# Design review: a three-helix minibinder against a basic, aromatic face of a DivIVA domain-containing protein

The target is a DivIVA domain-containing protein from unclassified Pseudoclavibacter. The site poses a mixed problem: an exposed strand edge that wants backbone pairing, a cluster of arginines and a lysine that wants negative charge, and phenylalanines that want nonpolar or aromatic cover. A binder has to serve all three at once. Every structure and outcome here is computed; nothing has been measured in an assay.

Target sequence: MSDLPATIFTNDRNTREESMPYTSAGSQPGPSAITSQEVLGARFRVTRFKPGYAQAAVDDFLDEITAYLQQVERGEPATSVMTVDRLRSVRFPVVRFQLGYAQDAVDDFLDDVAARLPRG

Starting binder, 78 residues: PSPFEEYVRRRREEGLEPEEEEAVPGAPPESEDERRFTRMLIMQFVYLMRNGLLRRREEDDYYDFMEYQFREWRRARQ

Here is the predicted structure of the unmutated complex.
Amino acid sequence: MSDLPATIFTNDRNTREESMPYTSAGSQPGPSAITSQEVLGARFRVTRFKPGYAQAAVDDFLDEITAYLQQVERGEPATSVMTVDRLRSVRFPVVRFQLGYAQDAVDDFLDDVAARLPRG
Amino acid sequence: PSPFEEYVRRRREEGLEPEEEEAVPGAPPESEDERRFTRMLIMQFVYLMRNGLLRRREEDDYYDFMEYQFREWRRARQ
């Protein structure tokens, strides 16, 4: 759900748009599916003194997501299946006084991945 | 007034820029100089807490102060 404080996604002109996904004749669920390129392009606010998630653990998990998405994109059998349940149950070590990723930034991104994960 | 108290005053009165630092996963680790400087800031923080020179209600502001000090130090190196 959009619990965005600003409710930025007001429907100024949406009445017809929900159906404008790229999805050409039956190739895959709409263009709203998350892509490996989007995961590879992720950026997170860093923490240094406040608590944050351990970067190595997050990086490793993002690598798993990327590998899964690349296999789906190439039509290959996934060697390790990523699921919404894994995305929502994953836990990372929390560090402080070390470089980490802001927890809300990582959590928000993984929620987006889960909401847009290709079915399969 | 301590540098921390001055920072808090300036933040409230002058609106210090809160530029957020972001990193791409897999980015190189911090340099040795960066680790050395952050260690110094952390040791100063620990000293203040152990000696009762920093109140618990001030901790969040002090974390922001340490981040500000790190960014000013890094900017000065360029």

The binder's first strand (E21 to A23) pairs with target residues F44 and V46. Its helices 2 and 3 cover target F49 and F97, and its acids face target R48 and K50. Each mutant below is compared with the running best, which at first is the starting design.

1. Carrying I42→L and E67→K, the complex with the target is predicted to be about as stable as the running best, which stays as it is. In helix 2, L42 still covers target F49 and F97, as I42 does. In helix 3, E67 forms a salt bridge with target R48; K67 gives that up and lies against F49 instead. The likely reason for the small effect is that one nonpolar side chain replaces another at 42, while K67 keeps some contact.

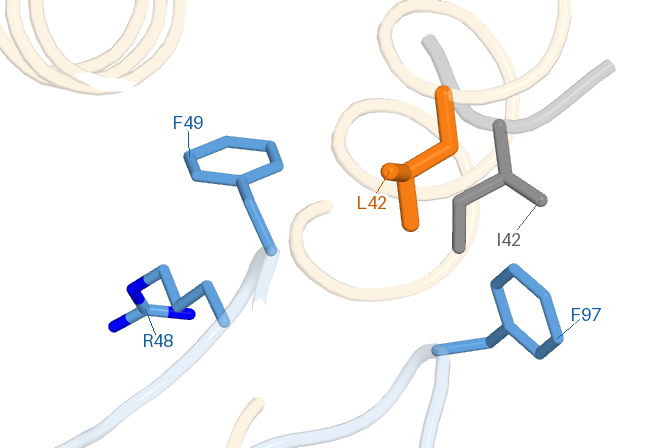
I42→L beside target R48, F49 and F97, with the old side chain gray, the new one orange and the target's residues blue. Throughout, dashed lines are the polar contacts of just the one model drawn; the discussion ignores those that don't recur across predictions.

2. On the matter of E30→K, T38→V and Y63→R, binding is predicted to suffer, and the swaps are dropped. In the loop before helix 2, E30 has a salt bridge with target R48 and rests on L99; K30 only grazes L99. V38 keeps T38's contacts with R48 and F49. In helix 3, R63 still covers F49 and K50 but sits near R96, where Y63 makes a hydrogen bond. Added positive charge facing a basic surface probably hurts, though the three swaps cannot be separated.

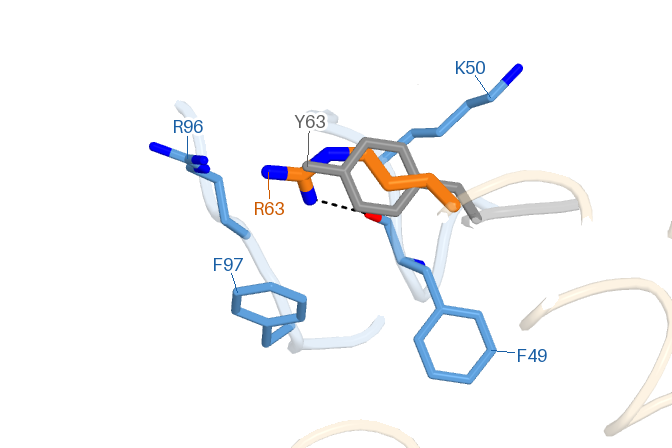
Y63→R beside target F49, K50, R96 and F97.

3. E22→W and E67→D against the target: no real effect predicted, so the running best stands. On the binder's strand, E22 lies over target R43 and F44, and W22 extends that cover to R45. In helix 3, D67 loses E67's salt bridge with R48 and touches F49 instead. The wider aromatic contact may offset the lost charge pair, but the contacts do not prove it.

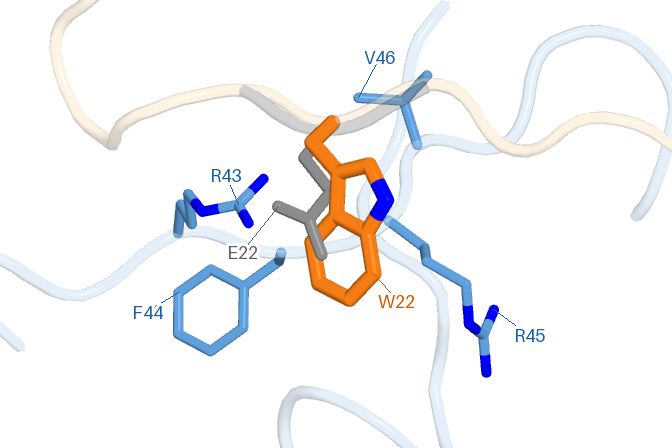
E22→W beside target R43, F44, R45 and V46.

4. Carrying E30→D and D64→S, the complex appears, by prediction, as stable as the running best, and neither swap is kept. D30 holds the loop's salt bridge with target R48 but loses contact with L99. In helix 3, D64 pairs with target K50, while S64 has no steady partner. Nearby, E67 trades its salt bridge with R48 for a hydrogen bond to that residue's backbone. The D64–K50 pair seems to add little, perhaps because other acids still serve this basic patch.

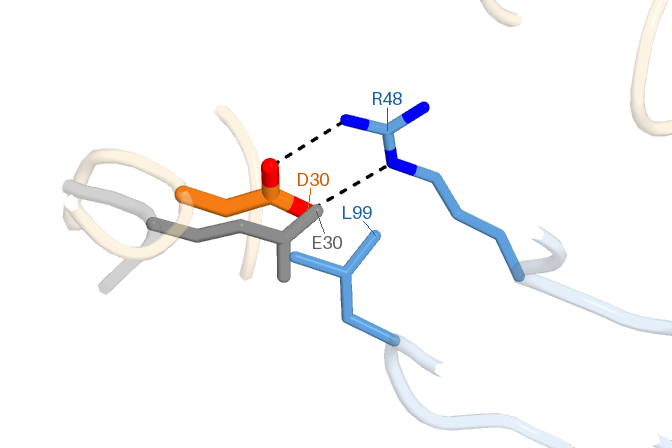
E30→D beside target R48 and L99.

5. On the matter of E21→R, A23→V and Y63→F, predicted binding is essentially unaffected, and the running best does not change. On the strand, R21 keeps the backbone pairing with target V46 but loses E21's salt bridge with R48. V23 keeps the pairing with F44 and adds contact with V46 and Y101. F63 gives up the hydrogen bond to R96 yet covers F49, K50, R96 and F97. The added nonpolar contact may compensate for the lost polar ones.

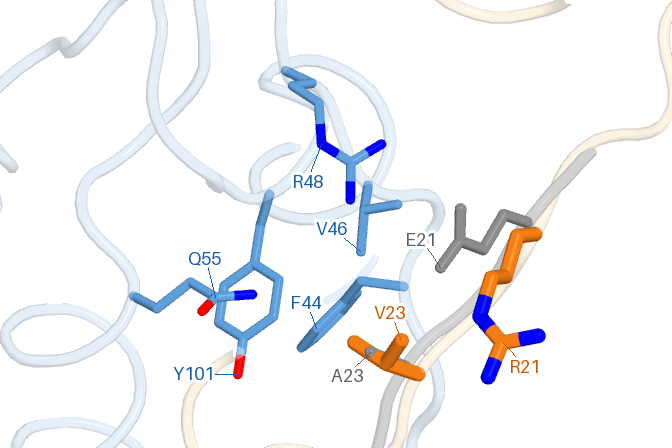
E21→R and A23→V beside target F44, V46, R48, Q55 and Y101.

6. E22→Q and F70→M against the target: predicted unfavorable, so both are set aside. On the strand, Q22 keeps its contact with target F44 but loses the one with R43. In helix 3, M70 still lies on R48, as F70 does, and also reaches F49. Losing a negative charge beside arginines is a plausible cost, but the contacts do not show which swap is responsible.

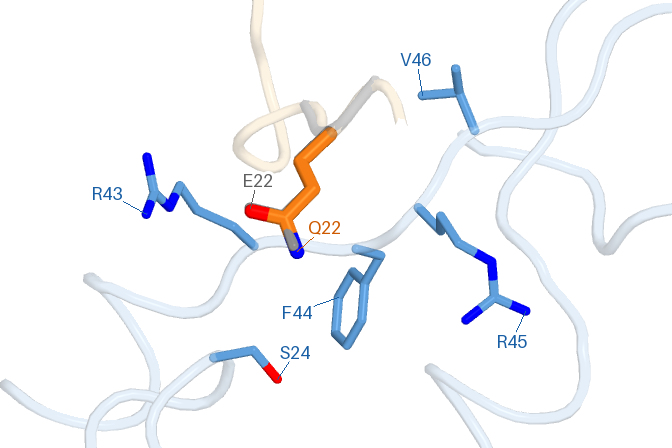
E22→Q beside target S24, R43, F44, R45 and V46.

7. Carrying Y63→F and F70→L, the complex is predicted to be about as stable as the running best, which remains in place. Both positions are in helix 3. F63 loses the hydrogen bond to target R96 but keeps F49 and K50 and gains F97; L70 stays on R48. This again suggests that the ring at 63 matters more than its hydroxyl. E30 also loses its contact with L99, at no visible cost.

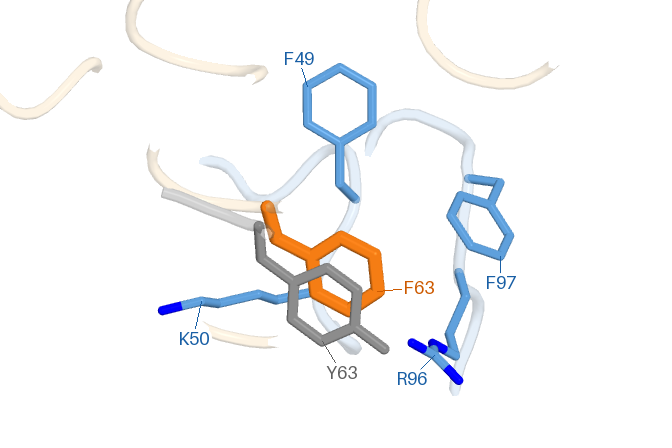
Y63→F beside target F49, K50, R96 and F97.

8. On the matter of E30→D, I42→E and F45→Y, binding is predicted to improve, and all three swaps carry forward. D30 keeps both the salt bridge with target R48 and the contact with L99. In helix 2, E42 stays on F97 but leaves F49, while Y45 keeps F45's contact with F97 and adds a hydrogen bond to R96. Extra polarity and negative charge probably suit this basic rim, even though D64 and E67 lose their salt bridges. The credit is shared.

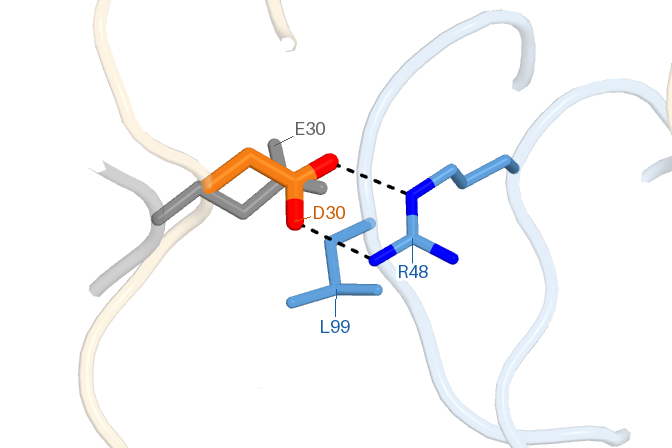
E30→D beside target R48 and L99.

9. T38→L, M66→N and F70→Q against the target: strongly unfavorable by prediction, and the running best, now with D30, E42 and Y45, is kept. In it, T38 and M66 both cover target F49 and F97, and F70 lies on R48 and F49. The mutant gives no trustworthy bound arrangement, so its new contacts cannot be read. Putting polar side chains at 66 and 70 probably strips nonpolar cover from F49; the part played by L38 is unclear.

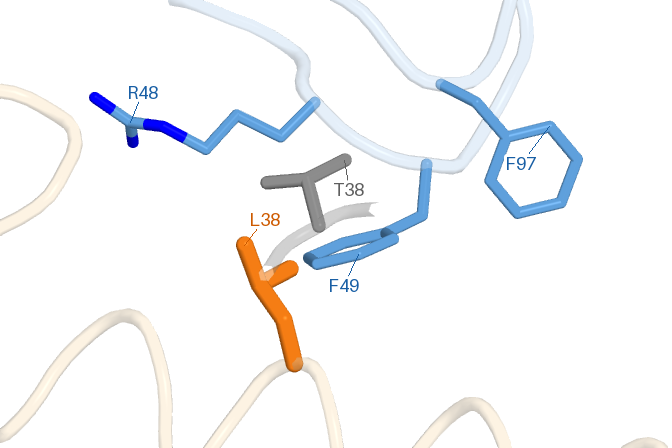
T38→L beside target R48, F49 and F97, with the mutant laid onto the earlier design's pose.

10. Carrying L41→M, Y63→Q and E67→L, the complex appears far less stable than the running best in the prediction, and the swaps are rejected. L41 in helix 2 and E67 in helix 3 both touch target F49. Y63 covers F49, K50 and P51 and bonds to R96. No dependable pose emerges for the mutant. Loss of the aromatic ring at 63 is a reasonable suspect, since F63 is tolerated, but the other two swaps may contribute.

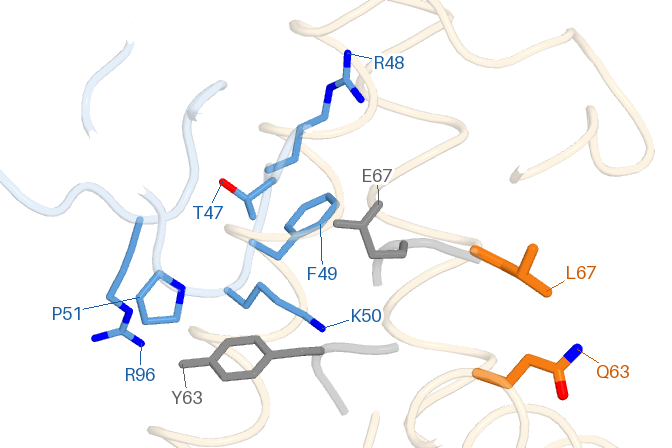
Y63→Q and E67→L beside target T47, R48, F49, K50, P51 and R96, with the mutant laid onto the earlier design's pose.

11. On the matter of E21→L, M66→G and F70→Y, binding is predicted to suffer, and nothing is carried forward. L21 keeps the strand pairing with target V46 but loses E21's salt bridge with R48 and its side-chain contact with V46. In helix 3, G66 has almost no contact with F49 and none with F97, which M66 covers. Y70 keeps F70's contacts and adds a hydrogen bond to R48. Glycine's missing side chain is a likely part of the cost.

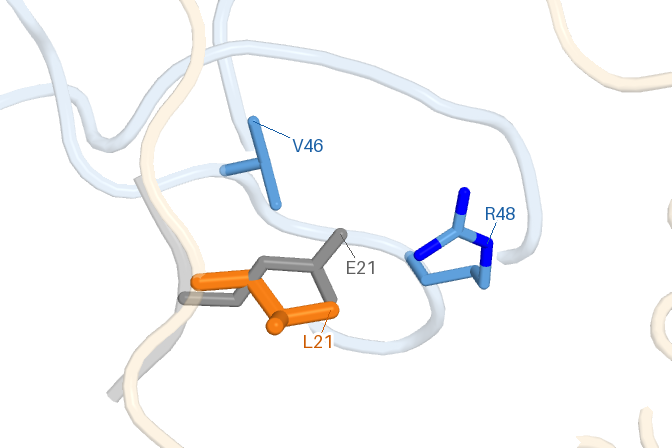
E21→L beside target V46 and R48.

12. E22→Q, V24→A and M66→L against the target: predicted to make little difference, so the running best stays. Q22 loses the salt bridge with target R43 but gains a backbone hydrogen bond to it, and still covers F44 and R45. In the next loop, V24 rests on R43, while A24 makes only faint contact with A42, R43 and Y101. L66 keeps F49 and loses F97. A nonpolar side chain at 66 may be enough to hold this part together.

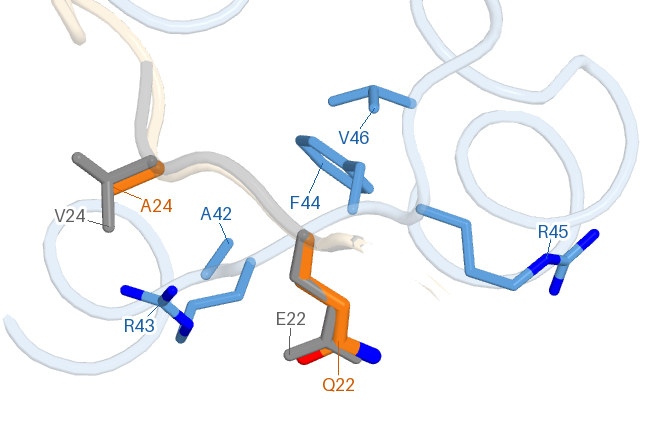
E22→Q and V24→A beside target A42, R43, F44, R45 and V46.

13. Carrying E22→K, L41→I and E42→R, the complex is predicted to be far less stable than the running best, which is retained. E22 has a salt bridge with target R43 and lies on F44 and R45; L41 covers F49, and E42 covers F97. The mutant's binding mode is too uncertain to interpret. Two acids becoming bases beside an arginine-rich surface is the probable problem, though L41→I is not cleared.

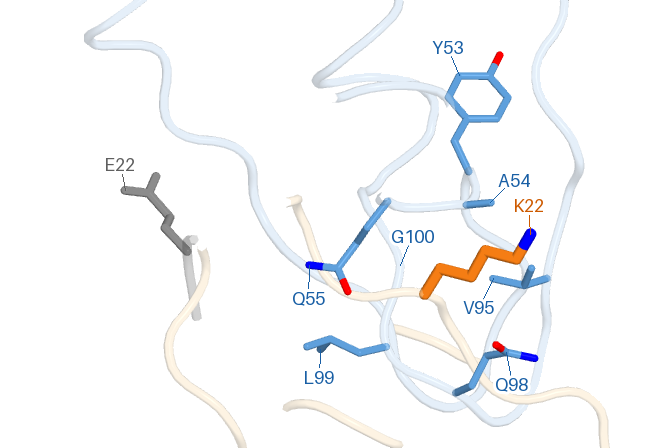
E22→K with target Y53, A54, Q55, V95, Q98, L99 and G100, the mutant laid onto the earlier design's pose.

14. On the matter of V24→G and T38→I, binding is predicted to improve, and both swaps join the running best. G24 gives up V24's contact with target R43 but makes a backbone hydrogen bond to Y101, and E22 gains one to R43. In helix 2, I38 covers F49 and F97, as T38 does, and adds R48. The larger nonpolar side chain at 38 probably suits the phenylalanines, but the gain cannot be divided between the two swaps.

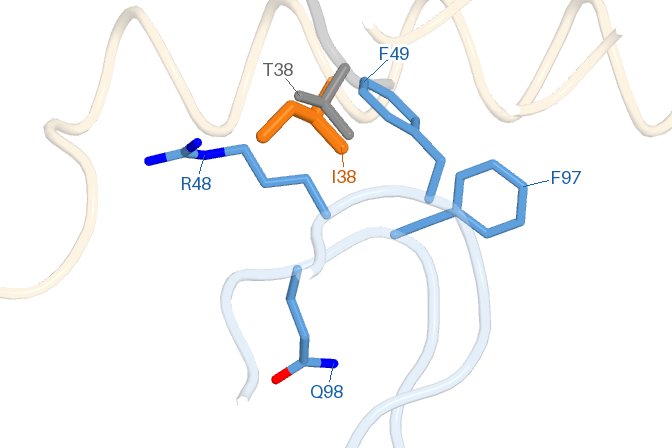
T38→I beside target R48, F49, F97 and Q98.

15. A23→Y, G24→Y and M66→V against the target: strongly unfavorable by prediction, and the running best holds. A23 pairs with the backbone of target F44; Y23 loses that and only brushes L99. Y24 finds no steady partner, where G24 bonds to Y101. V66 keeps only slight contact with F49 and F97, and E22 loses its salt bridge with R43. Two bulky side chains probably disturb the strand's fit, with the shorter V66 a possible second cause.

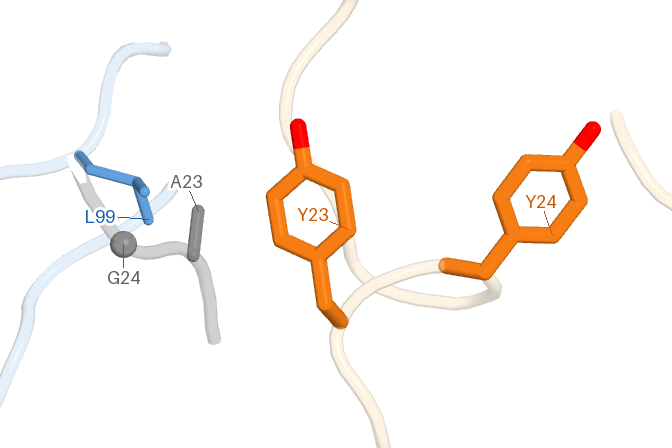
A23→Y and G24→Y near target L99, with the old binder laid onto the new pose.

16. Carrying E22→P, R39→V and Y45→A, the complex appears far less stable than the running best, again by prediction, and the swaps are refused. P22 still touches target R43 and F44 but loses E22's salt bridge and backbone hydrogen bond to R43, and E21 loses its pairing with V46. A45 drops Y45's contact with F97 and bond to R96. Position 39 has no steady target contact either way. Proline is a poor fit for a paired strand, which may explain much of the loss.

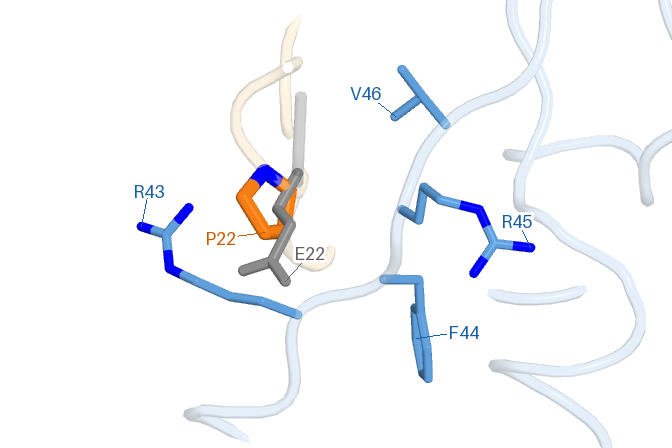
E22→P beside target R43, F44, R45 and V46.

The overall best is therefore the running best from mutant 14. It differs from the start by V24→G, E30→D, T38→I, I42→E and F45→Y, and is predicted to bind far better.

Final binder: PSPFEEYVRRRREEGLEPEEEEAGPGAPPDSEDERRFIRMLEMQYVYLMRNGLLRRREEDDYYDFMEYQFREWRRARQ

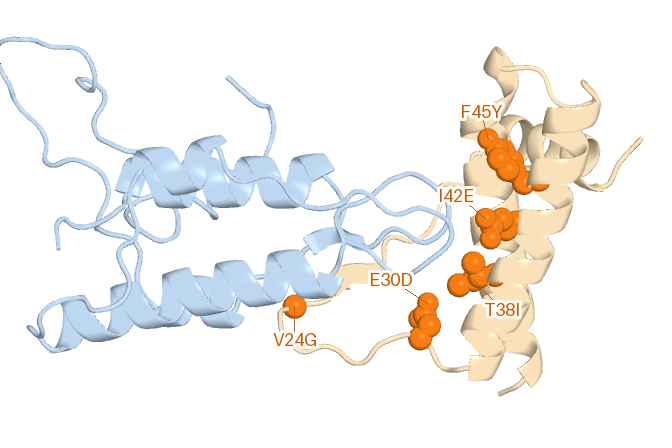
The whole final complex, with the target pale blue, the binder pale orange and the side chains that differ from the start shown as orange spheres.

What this target wants, as far as the predictions go, is a binder that meets each part of the site in kind. Along the strand, they favor keeping the backbone pairing of binder residues 21 and 23 with target V46 and F44. Position 23 tolerates valine, while tyrosine there and proline at 22 appear only in failing combinations. An acid at 22 suits target R43, although W22 and, in one setting, Q22 are tolerated. Glycine at 24 sits in the best design.

Around target R48 and R96, the predictions favor an acid at 30 and tyrosine at 45, with glutamate at 42 beside F97. Lysine at 30 or 22 and arginine at 42 or 63 occur only in losing mutants, so added positive charge is best avoided there. The acids at 64 and 67 look more replaceable.

Over target F49 and F97, position 63 needs an aromatic ring; tyrosine and phenylalanine both serve. Position 66 wants a long nonpolar side chain such as methionine or leucine, not glycine, and probably not asparagine or valine. Isoleucine at 38 is favored, and leucine at 41 is the safe choice. Position 70 is less settled: leucine is tolerated, but glutamine looks risky. Most of these swaps were tried together, so single changes at 38, 41, 42 and 45 would teach the most next.